# Designing a nanobody against an alphaproteobacterial NIPSNAP domain-containing protein

The target is a NIPSNAP domain-containing protein from Alphaproteobacteria, and the binder is a nanobody.

Target sequence: MIIDHRTYYTKAARTGDFLSLWERMALPYQMKYLEDFIGMFTCDVGDLSQIVHLWRYENQGERERRRTEMYQDPGWLQYIEELKASELLVKMENKILKPVSFSPMQ

Starting nanobody: QVQLVESGGGLVQAEGSLRLSCLVSGDTIEHRILGWYRQAPGKQREFVARIFNENLTVYADSVRGRFTISKDNSKKTLYLQMGSLQPEDTAVYYCRLNSFGIYWGQGTQVTVSS

Backbone model:
């Protein structure tokens, strides 16, 4: 099991606009193709521009296969065009995490 | 402790209907991904349907238009309404909950006779 820990950074005071766009145009396709949405979080203290979301996969091969299929969907491509036009995001990054032996999530 | 218990399976004639239920105890199902999977004899378990909420459902191509997934958060129950059943739908049907961990039910047998 792996976790894709994704961090998006919005322009100041624009996290709400991004969340609205993402829920409307991105989430349906991520739920269609990616199997396991753990959650999405905003940052209440620290860098208020941050939005964190976590996805669980069995392994890297499964992650790559599912994301490749999603990237080919016209609805996902429509989301990408709207995201680019909105200029809401400044930066995106991810970390691929593995559980340690004493982690309750395995 | 999280437990999933399927019910509603049985023997049905082709073109018939069944409604499967999956009762979840020990967790909430609100804001959870739940799904149905099935395994026919000698085959690998395959995806049938998945739900996050009433507006976010996914179906395998083989069941789209015939099956409807739904859930009742207050009753902690996942449903699968199966219509226009065919012999190829014969399998053990399992429910799955994506929560802190991944949880599976014990399965319920659905047998469709010609």

Every structure, contact and change in binding described here is a computed prediction, not a laboratory measurement.

## H31R

The first template is the starting nanobody. Its H31, counting straight along the chain, lies in CDR1 and makes no steady contact with the target. This variant replaces it with arginine, which is longer and positively charged.

Predicted binding is about the same, and the template is unchanged. R31 finds no steady target contact either. A likely reason is that the side chain at this position sits too far from the target for its charge to matter much.

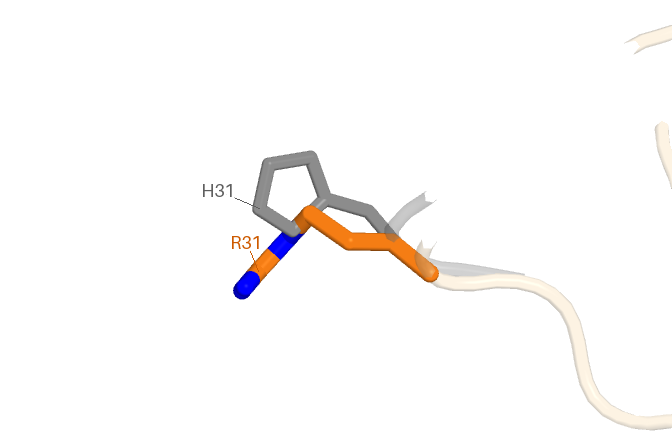
H31R in CDR1, with the old side chain in gray and the new one in orange; no target residue is close enough to be drawn. These views use one predicted model apiece and draw its polar contacts as dashes; the discussion ignores those that don't recur across predictions.

## I33T

Also in CDR1, the binder's I33 rests against M31 on a target helix and against D36 and F37 in a target loop. The change to threonine gives a smaller, more polar side chain.

The variant is predicted to bind about as well as the template, which stays as it was. T33 keeps its contact with target M31 but no longer reaches D36 or F37. Those two contacts may therefore contribute little at this position.

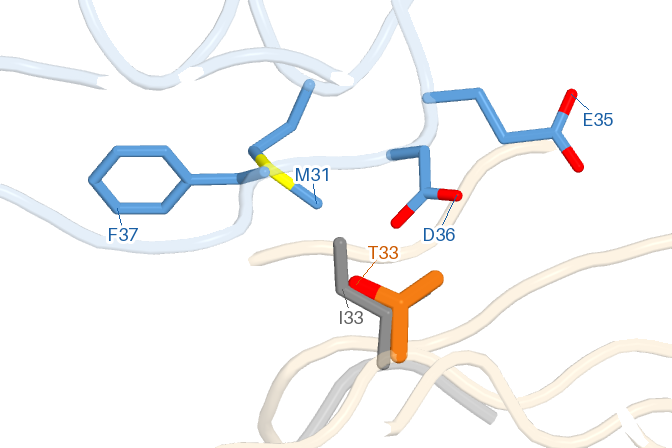
I33T beside target residues M31, E35, D36 and F37.

## S99W

S99 sits in CDR3, where its backbone hydrogen-bonds to target R56, a strand residue. That bond does not use the serine side chain, but a new side chain must still fit in the same space. Here serine becomes tryptophan, the largest of the amino acids.

Predicted binding is weaker, so S99 stays. The model does not settle on a reliable placement for this variant, and its contacts can't be read. Crowding by the bulky ring is a plausible cause.

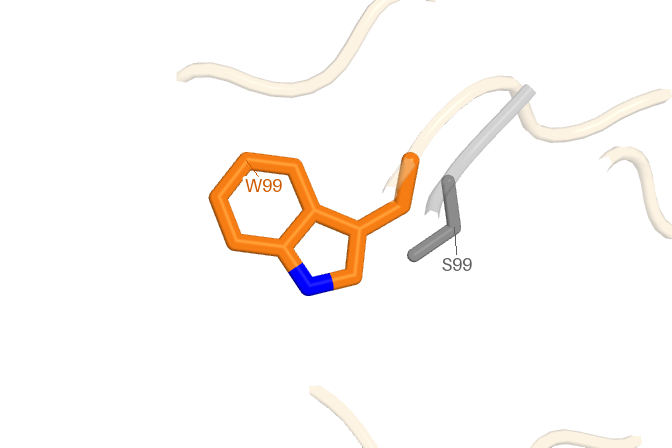
S99W in CDR3; no target residue is close enough to be drawn.

## S99L

The same CDR3 serine, with its backbone bond to target R56, is now changed to leucine. Leucine is smaller than tryptophan but still much bulkier and greasier than serine.

This variant too is predicted to bind worse than the template, which keeps S99. Again the model gives no placement firm enough to interpret. Both replacements are larger and more hydrophobic than serine, so the position probably has little room for either.

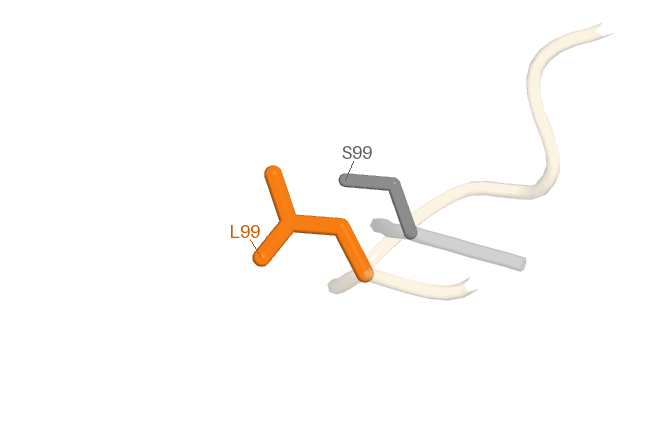
S99L in CDR3; no target residue is close enough to be drawn.

## L56V

L56, in CDR2, lies against L27 and P28 on a target helix. Valine is also hydrophobic but shorter.

The outcome is level with the template, and L56 remains. V56 still touches target L27 and trades P28 for M31, while the neighboring binder residue F52 gains a contact with target F37. One greasy side chain has replaced another on a greasy patch, which probably explains why so little changes.

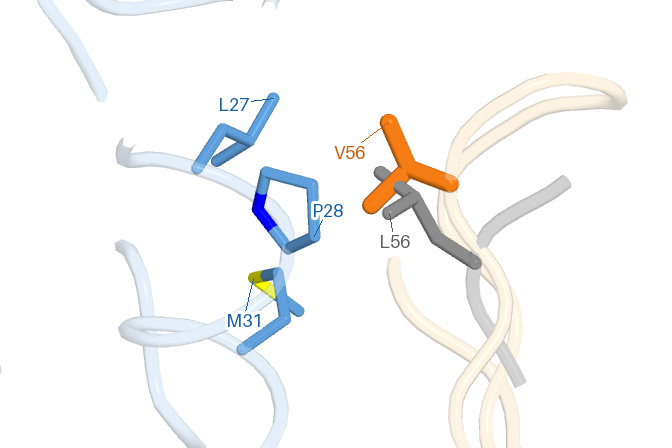
L56V beside target residues L27, P28 and M31.

## V58F

Also in CDR2, the binder's V58 touches only K32 on the target helix. The change to phenylalanine puts a large aromatic ring in place of a small side chain.

The variant is predicted to bind better, and V58F is carried forward into the template. F58 still touches target K32 and now covers P28 and M31 as well. The gain probably comes from this wider hydrophobic contact.

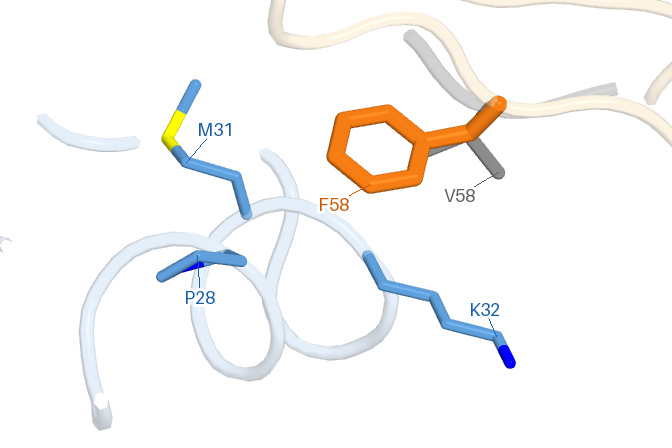
V58F beside target residues P28, M31 and K32.

## I102R

I102, near the end of CDR3, makes only light contact with target D36 and R56. Arginine brings length and a positive charge to a place where the target offers both acidic and basic neighbors.

Predicted binding is about the same as the template's, so I102 stays. R102 forms salt bridges with target D36, E58 and E62, yet it also lies close to the like-charged R56. Nearby, the binder's N98 switches its hydrogen bond from target D36 to E35. The new attractions may be offset by the repulsion from R56.

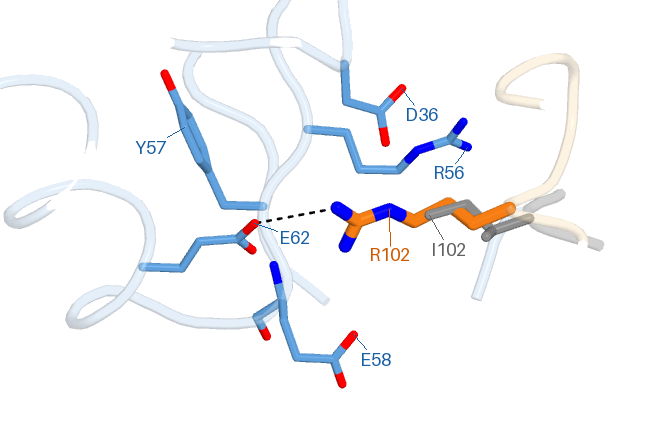
I102R beside target residues D36, R56, Y57, E58 and E62.

## I102T

The same isoleucine, lightly touching target D36 and R56, is changed this time to threonine, which is smaller and more polar and carries no charge.

This variant is predicted to bind worse, and the template is unchanged. T102 has the same light contacts as before, so the contact pattern doesn't explain the drop. Lost hydrophobic bulk is one possibility, with no salt bridges to make up for it.

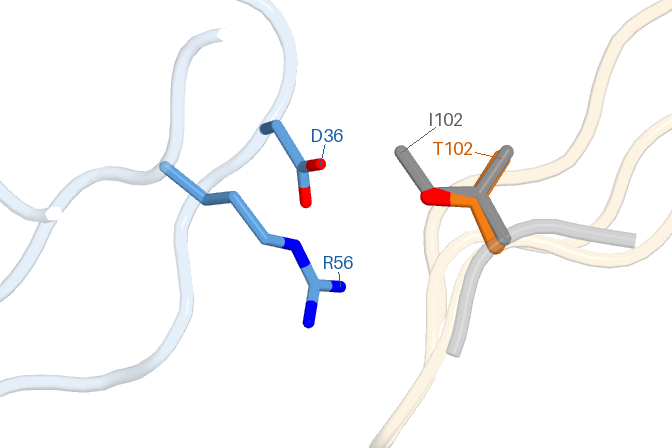
I102T beside target residues D36 and R56.

## R96L

R96, in CDR3, forms a salt bridge with target E35, a loop residue. Leucine is hydrophobic and can't form one.

Predicted binding is much weaker, and R96 stays. The model finds no dependable placement for the variant, so there are no new contacts to compare. Losing a positive charge that was paired with an acidic target residue is the likeliest reason.

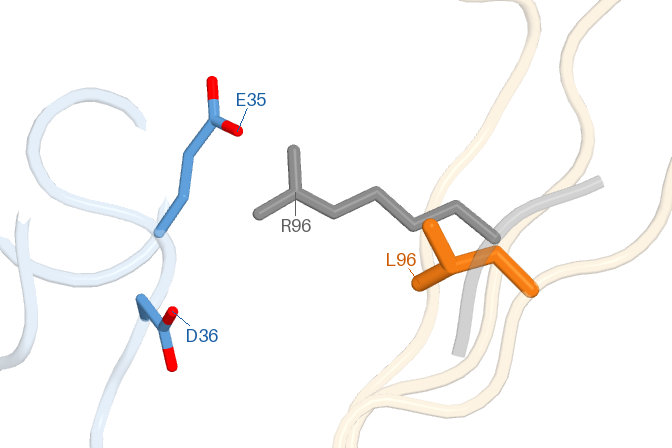
R96L beside target residues E35 and D36.

## N53R

In CDR2, the binder's N53 has no steady contact with the target. The change to arginine adds reach and a positive charge.

The variant is predicted to bind better, and N53R joins V58F in the template. R53 forms a salt bridge with E23 on the target helix, and the nearby binder residue F52 gains contacts with target L27 and F37. The new pairing of opposite charges probably helps, though the extra contacts of F52 may contribute too.

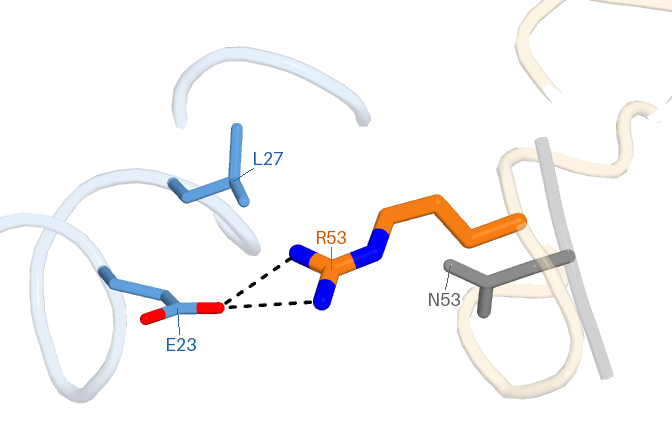
N53R beside target residues E23 and L27.

## F58Y

This variant returns to position 58 in CDR2, where the template's F58 covers target P28, M31 and K32. Tyrosine keeps the aromatic ring and adds a hydroxyl group.

Predicted binding is stronger again, and Y58 replaces F58. Relative to the starting nanobody, the template now carries N53R/V58Y. Y58 keeps all three contacts, and its side chain also hydrogen-bonds to the backbone of target P28. That added bond is the likely source of the gain.

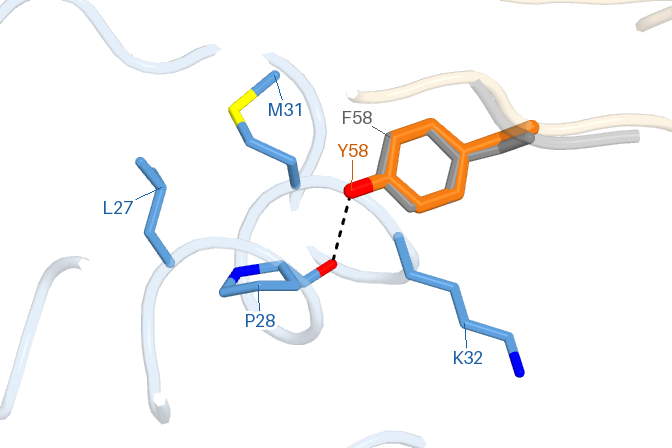
F58Y beside target residues L27, P28, M31 and K32.

## R50F

R50, in CDR2, does several jobs in the current template. Its side chain hydrogen-bonds to the backbone of target M31 and K32, and it lies against target E35 while forming a salt bridge with it. Phenylalanine offers a ring but no charge and no hydrogen bonds.

Predicted binding is much weaker, and R50 stays. F50 touches only target M31, and the whole binder shifts on the target. Some contacts appear elsewhere, but binder Y37 loses its hydrogen bond to target E35, and F52 loses F37. The missing positive charge is a probable cause.

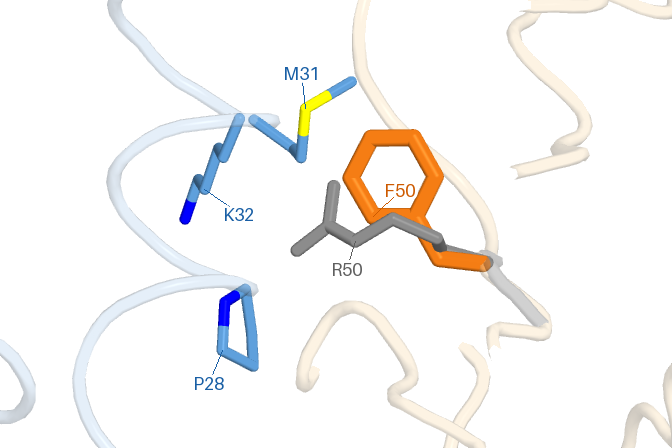
R50F beside target residues P28, M31 and K32, with the old binder laid onto the new pose.

## R50Y

The same arginine, with its bonds to target M31, K32 and E35, is now changed to tyrosine. Unlike phenylalanine, tyrosine can form hydrogen bonds through its side chain, but it is still uncharged.

This variant is also predicted to bind much worse, and the template keeps R50. Its placement is too uncertain for contacts to be read. Neither aromatic replacement can form the salt bridge with target E35, which may be what the position most needs.

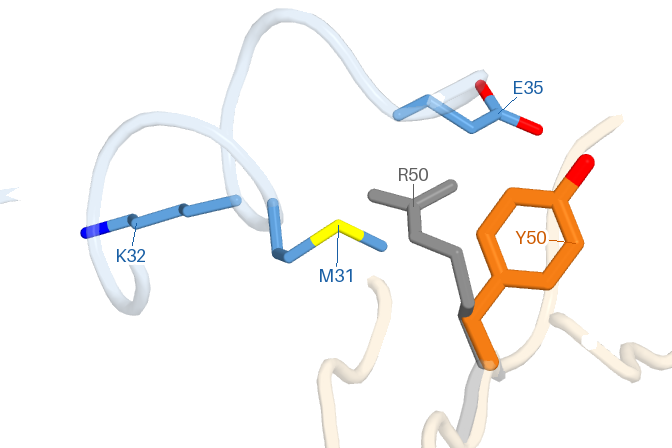
R50Y beside target residues M31, K32 and E35, with the variant laid onto the earlier design's pose.

## F100P

F100, in CDR3, hydrogen-bonds to target R56 through its backbone, while its ring rests on P104 and M105 in a target loop. Proline is smaller, has no aromatic ring and makes the backbone more rigid.

Predicted binding is weaker, so F100 stays. P100 keeps the backbone bond to target R56 but loses both P104 and M105. Binder S99 also loses its backbone bond to R56, although R96 gains a salt bridge with target D36. Losing the ring's hydrophobic contact probably accounts for at least part of the drop.

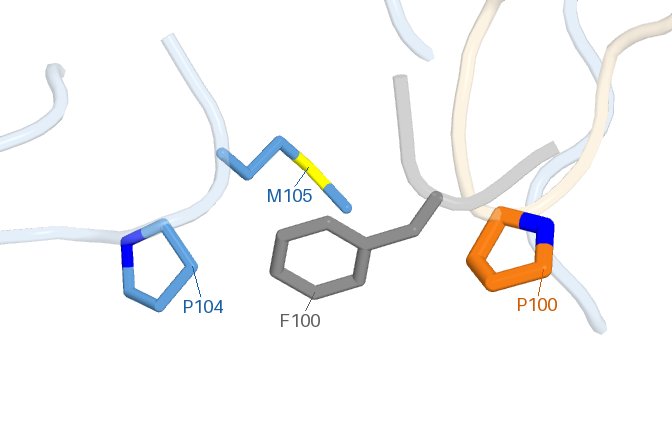
F100P beside target residues P104 and M105.

## Y58E

The template's Y58 in CDR2 covers target P28, M31 and K32, and its side chain hydrogen-bonds to the P28 backbone. Glutamate is negatively charged and has no ring, though target K32 is a positively charged neighbor.

The variant is predicted to bind much worse, and Y58 stays. E58 touches only K32, with no salt bridge seen. Any attraction between the two charges evidently doesn't replace what the aromatic ring provided.

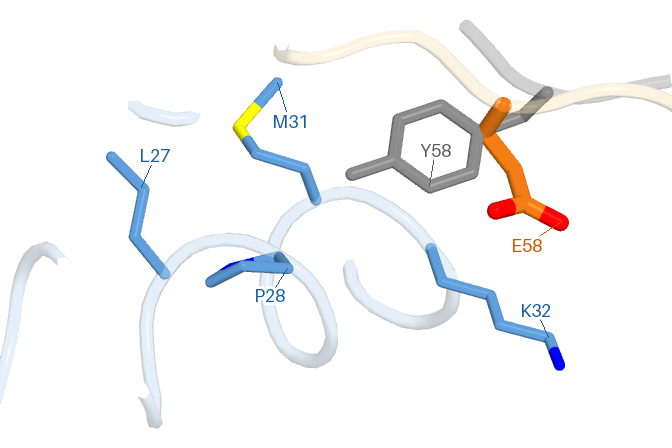
Y58E beside target residues L27, P28, M31 and K32.

## F52W

F52, in CDR2, nestles among target L27, M31 and F37. Tryptophan is also aromatic and hydrophobic, but larger.

Predicted binding is much weaker, and the template keeps F52. W52 touches the same three target residues, but binder L56 loses its contacts with target L27 and P28. The larger ring may push its neighbor out of place.

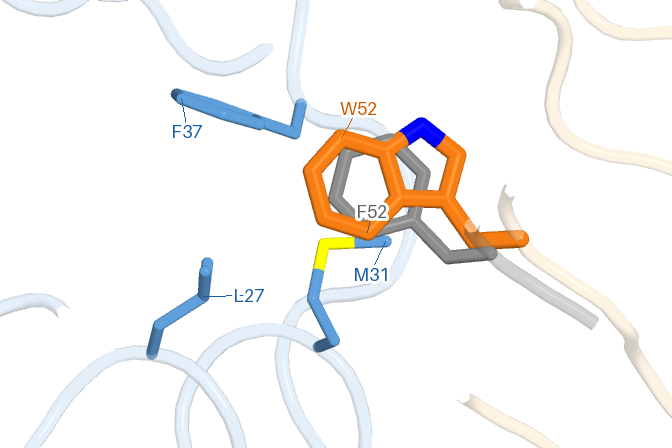
F52W beside target residues L27, M31 and F37.

## The final design

The best design is the starting nanobody with N53R/V58Y, and its predicted binding is much stronger than the start's.

Final nanobody: QVQLVESGGGLVQAEGSLRLSCLVSGDTIEHRILGWYRQAPGKQREFVARIFRENLTYYADSVRGRFTISKDNSKKTLYLQMGSLQPEDTAVYYCRLNSFGIYWGQGTQVTVSS

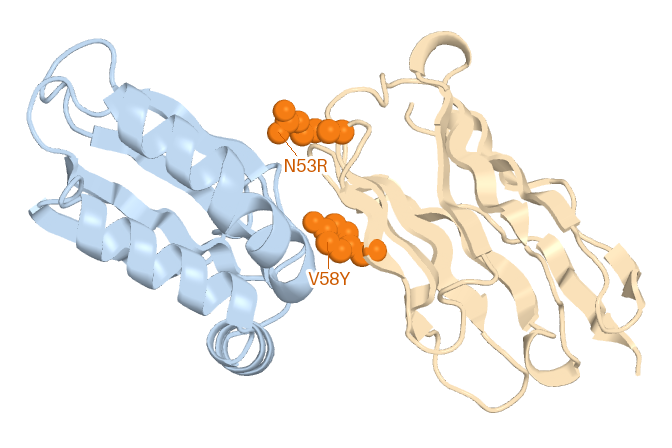
The whole final complex, with the target in pale blue, the binder in pale orange and the side chains that differ from the start, R53 and Y58, as orange spheres.

## What this target wants from a binder

The predictions favor a CDR2 that lays hydrophobic side chains on the target helix around L27, P28 and M31. Position 58 matters most clearly: a large aromatic residue beats valine, tyrosine beats phenylalanine, and glutamate does badly. Position 52 suits phenylalanine, while the larger tryptophan seems to disturb its surroundings. Position 56 accepts leucine or valine.

Around this patch, the predictions favor positive charge facing the target's acidic residues. R50 and R96 both pair with target E35, and the uncharged replacements tried at either position are costly. Arginine at position 53 can reach target E23, though only one change there supports this.

In CDR3, position 99 favors small serine over bulky tryptophan or leucine, and position 100 favors phenylalanine over proline. Position 102 tolerates isoleucine or arginine but not threonine, for reasons the contacts leave open. In CDR1, the changes tried at positions 31 and 33 make little difference.

The things to avoid are giving up the arginines at 50 and 96, putting a negative charge at 58, and adding bulk at 52 or 99.